# Varying a minibinder against KhpA

The binder studied here covers a largely helical face of KhpA, a bacterial RNA-binding protein, where nonpolar side chains lie among arginines and a lysine.

Target sequence: MRYFLELVLQRLIRHPDDVDLRQIEETGHTTFQISVHPEDIGRVIGRNGKTINAIRGVLNAAGSRSDTRVTVQLFENSAA

The binder has 85 residues and meets this face with its second and third helices.

Starting sequence: MSLREILRSIREVLEEVLEEEGIESIDDSLIDLIVIFIGYLLELFRAKTAEEIVNAAKEVVKKYLSEDVVEYFESKLRERLGDVL

Folding the sequences together gives this model.
């Protein structure tokens, strides 16, 4: 699952140094927290949210093989 | 048939369907991502039969296309894979 997300993000983002990917494991539930540069947020979401929905769908298909729900949360890194 | 050849067939069918339906909102960059998503599912499920391959492709494509277009894509892909598998 993690490698797939890294591959997809590599294709989508223009600011790889600002990417943070965190994985939180719980019983029957895995959460991925993706932080990207503000300029990249739209590319990860995609038109009408279609790209983030596809990512969620594929990861939940992978999780269902091990009875695991997968949550994907998307955040902007602060430009501060 | 190799995974690479299978994904090429999937991409070709997807491109043909998009052209025939006049769908311009899905450009080459998004097509690349769709094919990457499908490739991951094929490896994950160890898909080997045409039916298994079509089902994996359908699961991804349905995120982007209407039900009628997905059914057309499915039918066309199944026919294409029947010729090579």
């Amino acid at each position: 699952m993690r490698y797939f997300l890294e591959l997809v993000l590599q294709r989508l983002i223009r600011h790889p140094d600002d990417v943070d990917l965190r994985q939180i494991e719980e019983t029957g539930h895995t959460t991925f927290q993706i932080s990207v540069h503000p300029e990249d947020i739209g590319r990860v979401i995609g038109r009408n949210g279609k790209t983030i929905n596809a990512i969620r769908g594929v990861l939940n298909a992978a999780g269902s093989r091990s009875d695991t729900r997968v949550t994907v949360q998307l955040f902007e890194n602060s430009a501060a | 048939m190799s995974l690479r050849e299978i994904l090429r067939s999937i991409r070709e069918v997807l491109e043909e369907v998009l052209e025939e339906e006049g769908i311009e909102s899905i450009d080459d960059s998004l097509i690349d991502l769709i094919v990457i998503f499908i490739g991951y599912l094929l490896e994950l499920f160890r898909a080997k039969t045409a039916e298994e391959i079509v089902n994996a492709a359908k699961e991804v494509v349905k995120k982007y296309l209407s039900e009628d277009v997905v059914e057309y894509f499915e039918s066309k892909l199944r026919e294409r894979l029947g010729d090579v598998l």

All structures and outcomes here are computed rather than measured, with each effect judged by comparing modelled interfaces. Every variant is made from, and compared with, the parent sequence, meaning the best design so far. Mutations are always in the binder, and target residues are identified as such.

## Helix 2 and the target's first helix

The first variant combines I36F and F37M. Beforehand, I36 rests on target R11, while F37 touches target F4, V8, A54, I55 and V58. The pair is predicted to stabilize the complex greatly, and the variant becomes the parent sequence. F36 spans target F4, L7, V8 and R11, M37 keeps target F4, A54 and V58, and Y64 gains packing and a hydrogen bond with target T51. The ring may cover more nonpolar surface while the flexible methionine fits beside it, though neither can be credited alone.

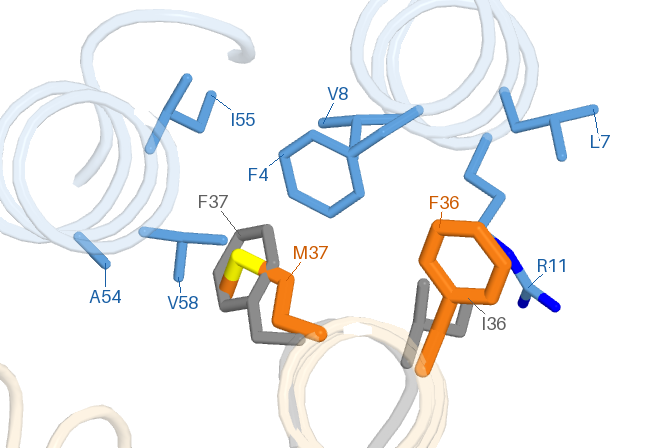
I36F and F37M, with old side chains in gray, new ones in orange, and target residues including F4, V8, R11 and V58 in blue. The close-ups each come from a single predicted structure, whose polar contacts are dashed; some don't hold up in repeat predictions, and the text doesn't count them.

L33F enlarges a leucine that lies against target V8 and L12. A large loss is predicted. The phenylalanine keeps both partners and reaches target T51 and I55, but Y64 loses its hold on target T51. The ring perhaps competes with the tyrosine for space, so extra contacts need not mean a better fit.

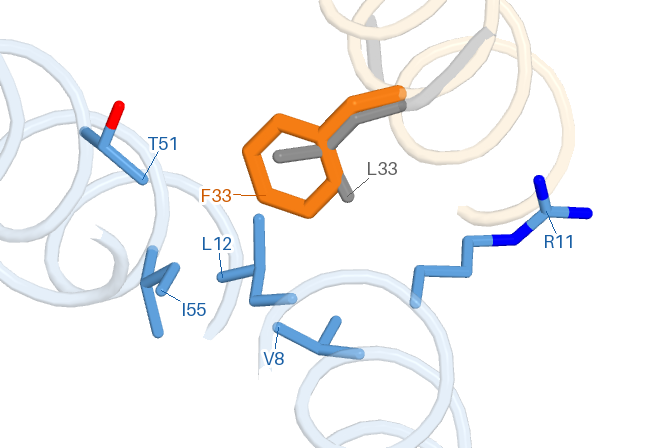
L33F beside target V8, L12, T51 and I55.

## Across the helical face

Y40A removes a ring from target F4, V58 and A62, and K63L replaces a lysine lying on target N53 and A54. Together they are predicted to destabilize the complex severely. The binder can no longer be placed reliably, so its new contacts are unknown. Lost aromatic packing in the middle of the interface is a plausible cause.

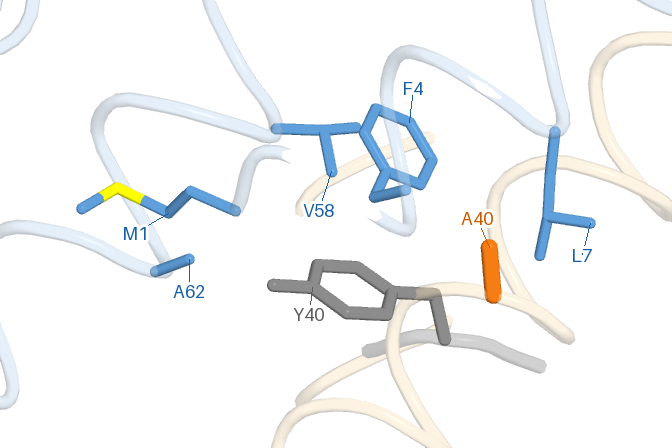
Y40A with target F4, V58 and A62.

Next, F36Q alters the ring covering target F4, L7, V8 and R11, while L44Y alters a leucine touching target A62 and R65. The result is a large predicted loss. Y44 keeps both partners and hydrogen-bonds with them, and D32 gains a salt bridge to target R11, but Q36 only grazes its patch. The new polar bonds apparently cannot replace the buried nonpolar surface.

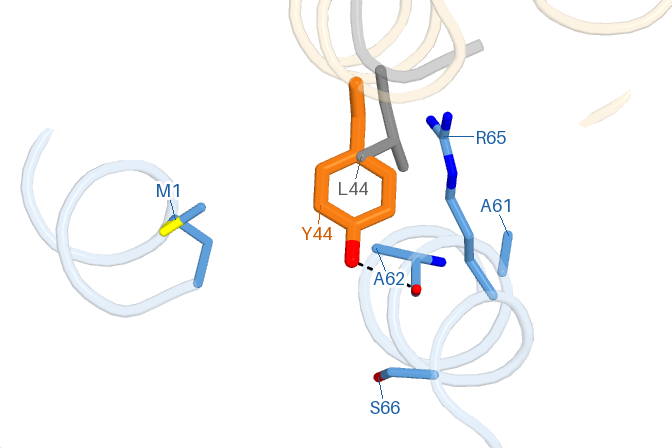
L44Y near target A61, A62 and R65.

D32F and L33I change an aspartate that brushes target R11 and the leucine on target V8 and L12. This variant is predicted to destabilize the complex. Both new side chains lean on target R11, while F36 loses that contact and position 33 leaves target V8. The new packing may simply displace more useful packing.

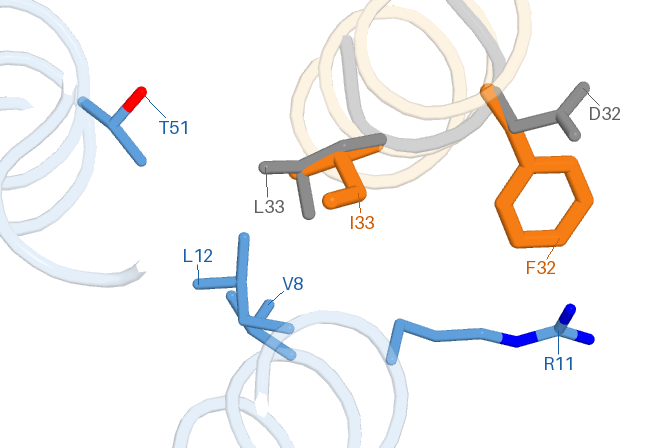
D32F and L33I around target V8, R11 and L12.

F36M replaces the ring on the target's first helix, and Y64E replaces a tyrosine that contacts target K50, T51 and A54. The predicted loss is large, and no dependable binding arrangement emerges. Methionine lacks a broad, flat face and glutamate is costly to shield from water, so either could contribute.

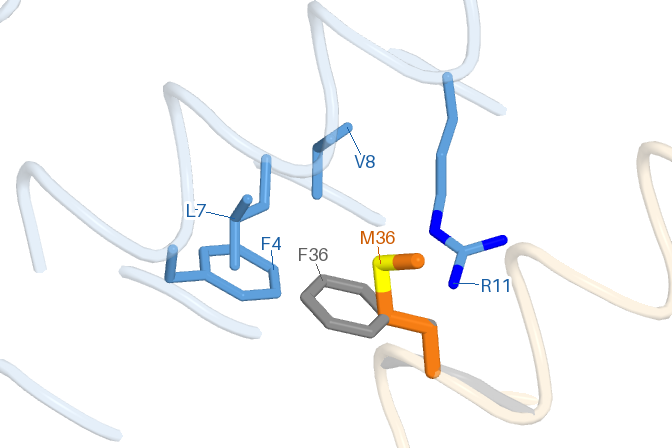
F36M laid onto the parent's pose, with target F4, L7, V8 and R11.

Within helix 3, K63E reverses the charge beside target N53 and A54, and Y64I removes the tyrosine bonded to target T51. Predicted stability is essentially unchanged, and the parent sequence stays. E63 keeps the lysine's partners, while I64 leaves target T51 but still touches target K50 and A54. Unless the mutations offset each other, neither the positive charge nor the ring seems essential.

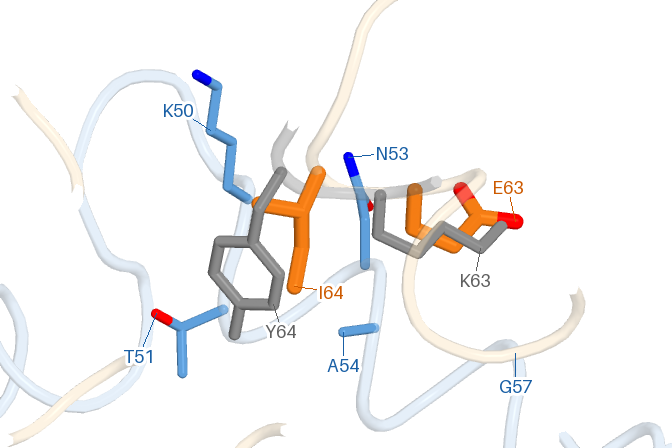
K63E and Y64I facing target K50, T51, N53 and A54.

## The far end of helix 2

L41P puts proline in place of a leucine resting on target V58. The mutation is predicted to destabilize the complex. Proline scarcely reaches that valine, and M37 loses it too. Because proline lacks the backbone hydrogen that helices use for bonding, local distortion may add to the cost.

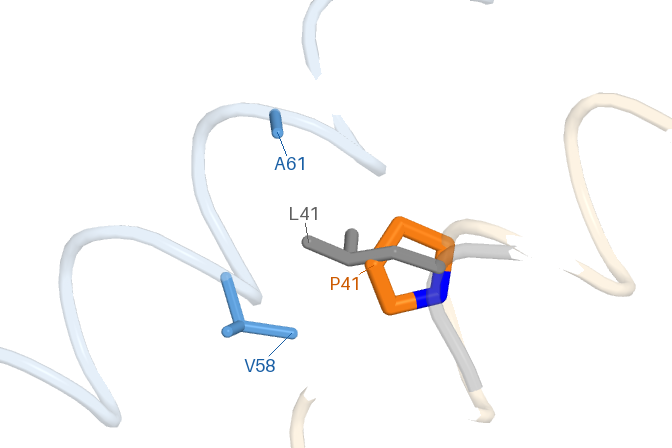
L41P beside target V58 and A61.

D32E lengthens the acid near target R11, and F45V shrinks a ring that sits on target A61 and R65. A predicted loss follows. E32 has no lasting contact, V45 hardly meets target R65, and M37, Y40 and L41 each lose some packing. The ring at 45 may help seat the whole helix, although the two effects are not separated.

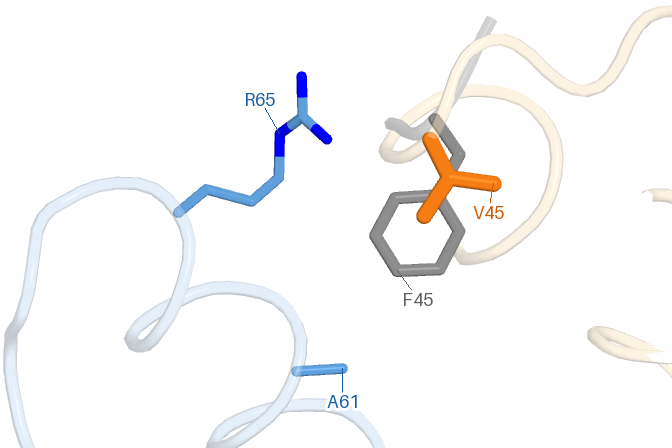
F45V with target A61 and R65.

F45W enlarges that same ring on target A61 and R65, while Y64F removes the hydroxyl bonded to target T51. Neither gain nor loss is predicted, so neither mutation is kept. W45 only skims target A61, and F64 preserves the tyrosine's packing. This again suggests that the hydroxyl's hydrogen bond is dispensable.

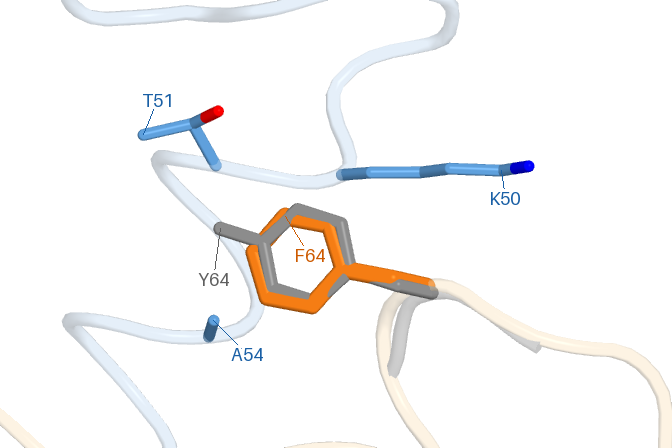
Y64F against target K50, T51 and A54.

L44V shortens the leucine next to target A62 and R65. It is predicted to stabilize the complex and joins the parent sequence. Valine retains both contacts, and its backbone now hydrogen-bonds to target R65. The smaller side chain probably lets the arginine approach the main chain.

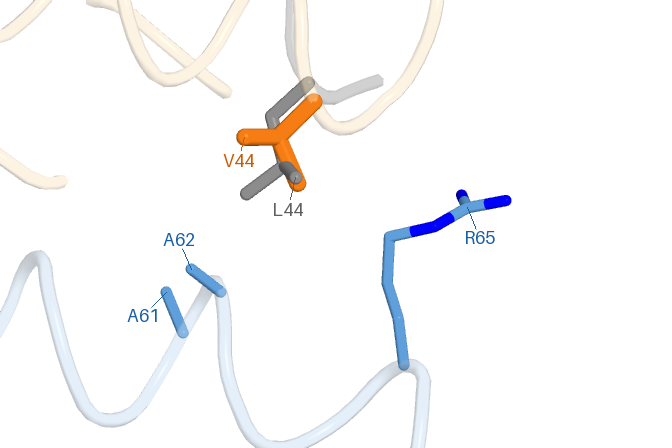
L44V next to target A61, A62 and R65.

## The middle of the interface and its flanks

Y40R and F45Q exchange two rings for polar side chains, one on target F4, V58 and A62, the other on target A61 and R65. The prediction is a large loss, with the binder's position left uncertain. Arginine would bring charge into a nonpolar site on a face already rich in positive residues, which is probably unfavorable.

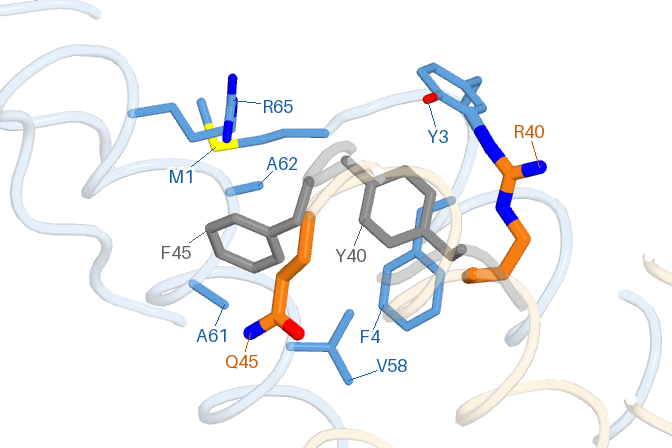
Y40R and F45Q with target F4, V58, A61, A62 and R65.

F36E and F45K put charges in place of the rings that reach target R11 and R65, respectively. They are predicted to destabilize the complex strongly. E36 forms a salt bridge with target R11 but abandons target F4, L7 and V8. K45 makes little contact, and binder R46 now lies close to the like-charged target R65. An exposed salt bridge seems a poor trade for hydrophobic packing.

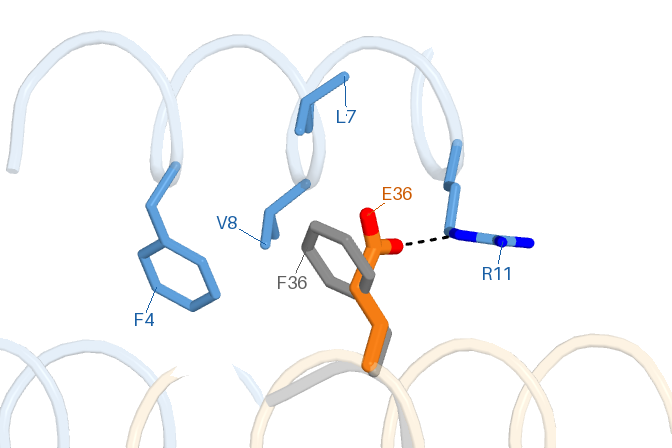
F36E beside target F4, L7, V8 and R11.

F36N and Y40I replace the two rings that share target F4. Here the predicted loss is large, and the binder adopts a different pose. N36 just brushes target V58, while I40 lies on target F4, A54 and V58. The rings may jointly set how helix 2 lines up on the target.

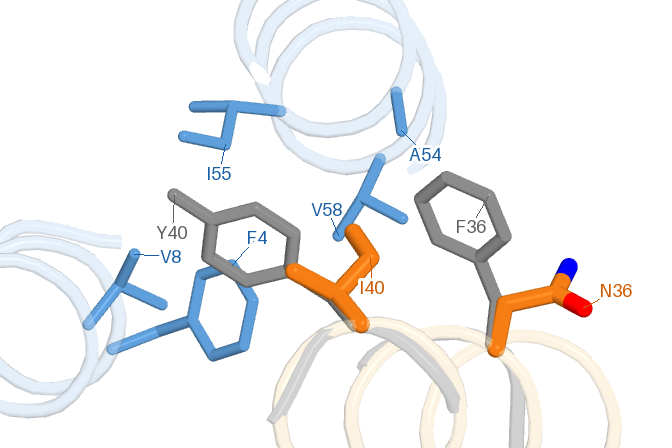
F36N and Y40I, with the old binder laid onto the new pose, near target F4, A54 and V58.

L41I moves the branch point of the side chain touching target V58. It brings a predicted loss. Isoleucine still meets the valine, and although K63 slips away from target N53, the contacts offer no clear explanation.

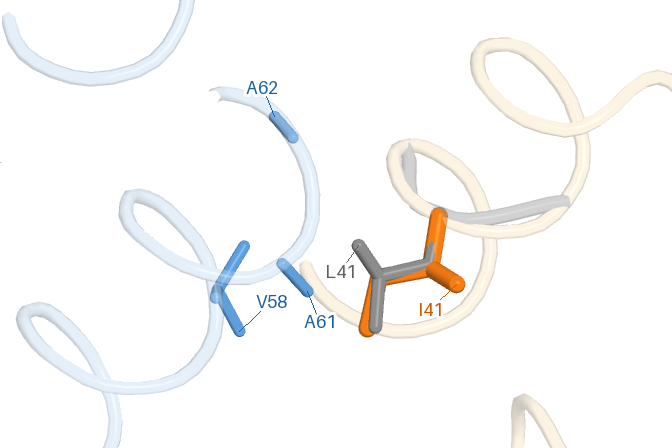
L41I near target V58, A61 and A62.

D32L removes the acid at the edge of target R11, and M37E introduces one where methionine meets target F4, A54 and V58. The pair is predicted to destabilize the complex greatly, and the model settles on no trustworthy placement. The likeliest reason is a charge buried at 37 without a partner.

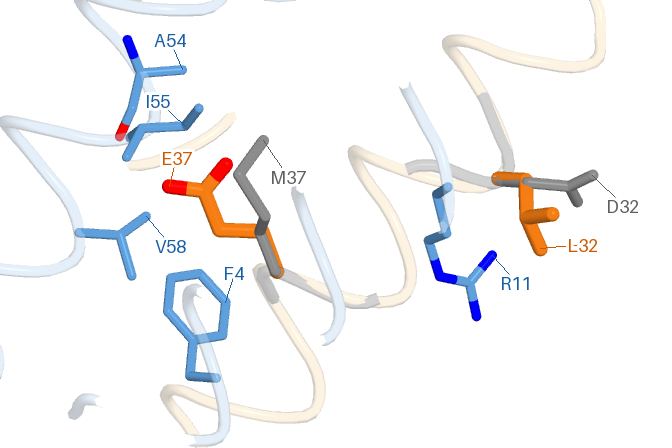
D32L and M37E laid onto the parent's pose, with target F4, R11, A54 and V58.

## Helix 3 and the neighboring helix 2 contacts

M1S changes the binder's first residue, which has no regular contact with KhpA, and K63H changes the lysine on target N53 and A54. A large gain is predicted, and both enter the parent sequence. S1 remains free of the target, H63 keeps the same partners, and Y64 loses a backbone hydrogen bond to target K50. These contacts do not explain the gain. A compact, mostly neutral histidine may suit this positive surface, but M1S could also contribute.

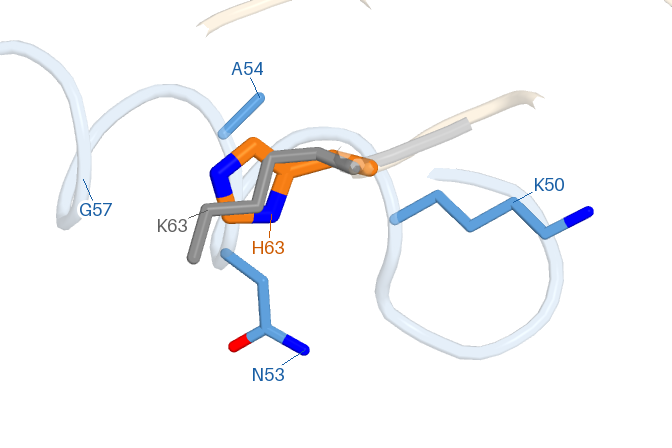
K63H with target K50, N53, A54 and G57.

F36E is now paired with M37I, changing the ring on target F4, L7, V8 and R11 and the methionine on target F4 and V58. The outcome is a large predicted loss. I37 keeps the methionine's partners, whereas E36 offers only a salt bridge to target R11. This points to the missing ring as the probable main cost.

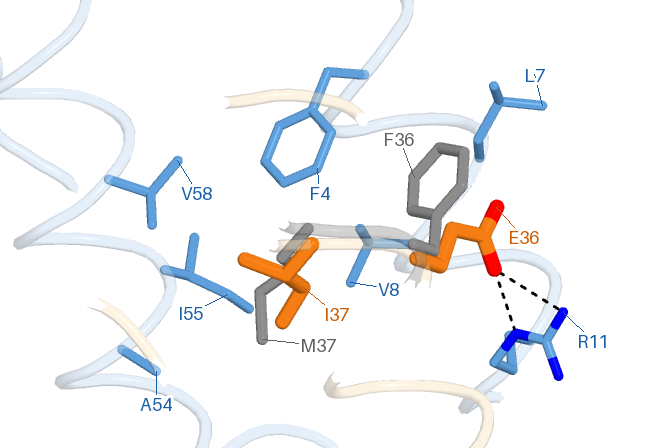
F36E and M37I among target F4, L7, V8, R11 and V58.

Y40A and L41V trim the tyrosine on target F4, V58 and A62 and the leucine on target V58. The combination is predicted to destabilize the complex sharply. V41 still reaches target V58, but A40 touches only target F4. The smaller side chains likely leave the center underfilled.

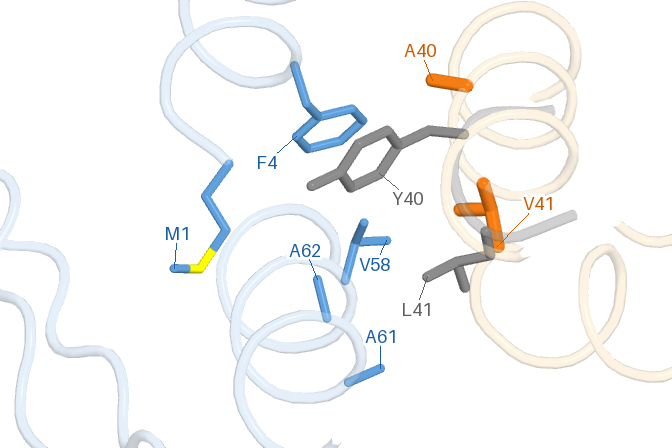
Y40A and L41V facing target F4, V58 and A62.

## What the KhpA surface asks of a binder

The best design overall carries M1S, I36F, F37M, L44V and K63H, and is predicted to form a far more stable complex than the starting design.

Final sequence: SSLREILRSIREVLEEVLEEEGIESIDDSLIDLIVFMIGYLLEVFRAKTAEEIVNAAKEVVKHYLSEDVVEYFESKLRERLGDVL

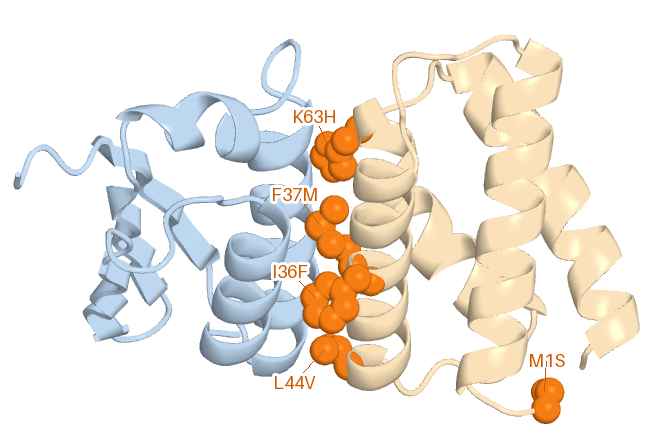
The final complex, with the target in pale blue, the binder in pale orange, and side chains that differ from the start as orange spheres.

The predictions favor a continuous nonpolar stripe along binder helix 2. F36 covers target F4, L7, V8 and R11, and Y40 covers target F4, V58 and A62. Every variant that replaces either ring is a large predicted loss, although each also carries a second mutation. Around these rings, the preferred side chains are methionine at 37, leucines at 33 and 41, a compact valine at 44 and an aromatic residue at 45.

On helix 3, the predictions favor histidine at 63, seen only together with serine at 1, and a sizeable side chain at 64 that can pack on target K50 and A54, with or without a hydroxyl. They argue against charged or small residues in the nonpolar center, proline within helix 2, extra bulk at 33, and giving up hydrophobic coverage for a salt bridge to a bordering arginine.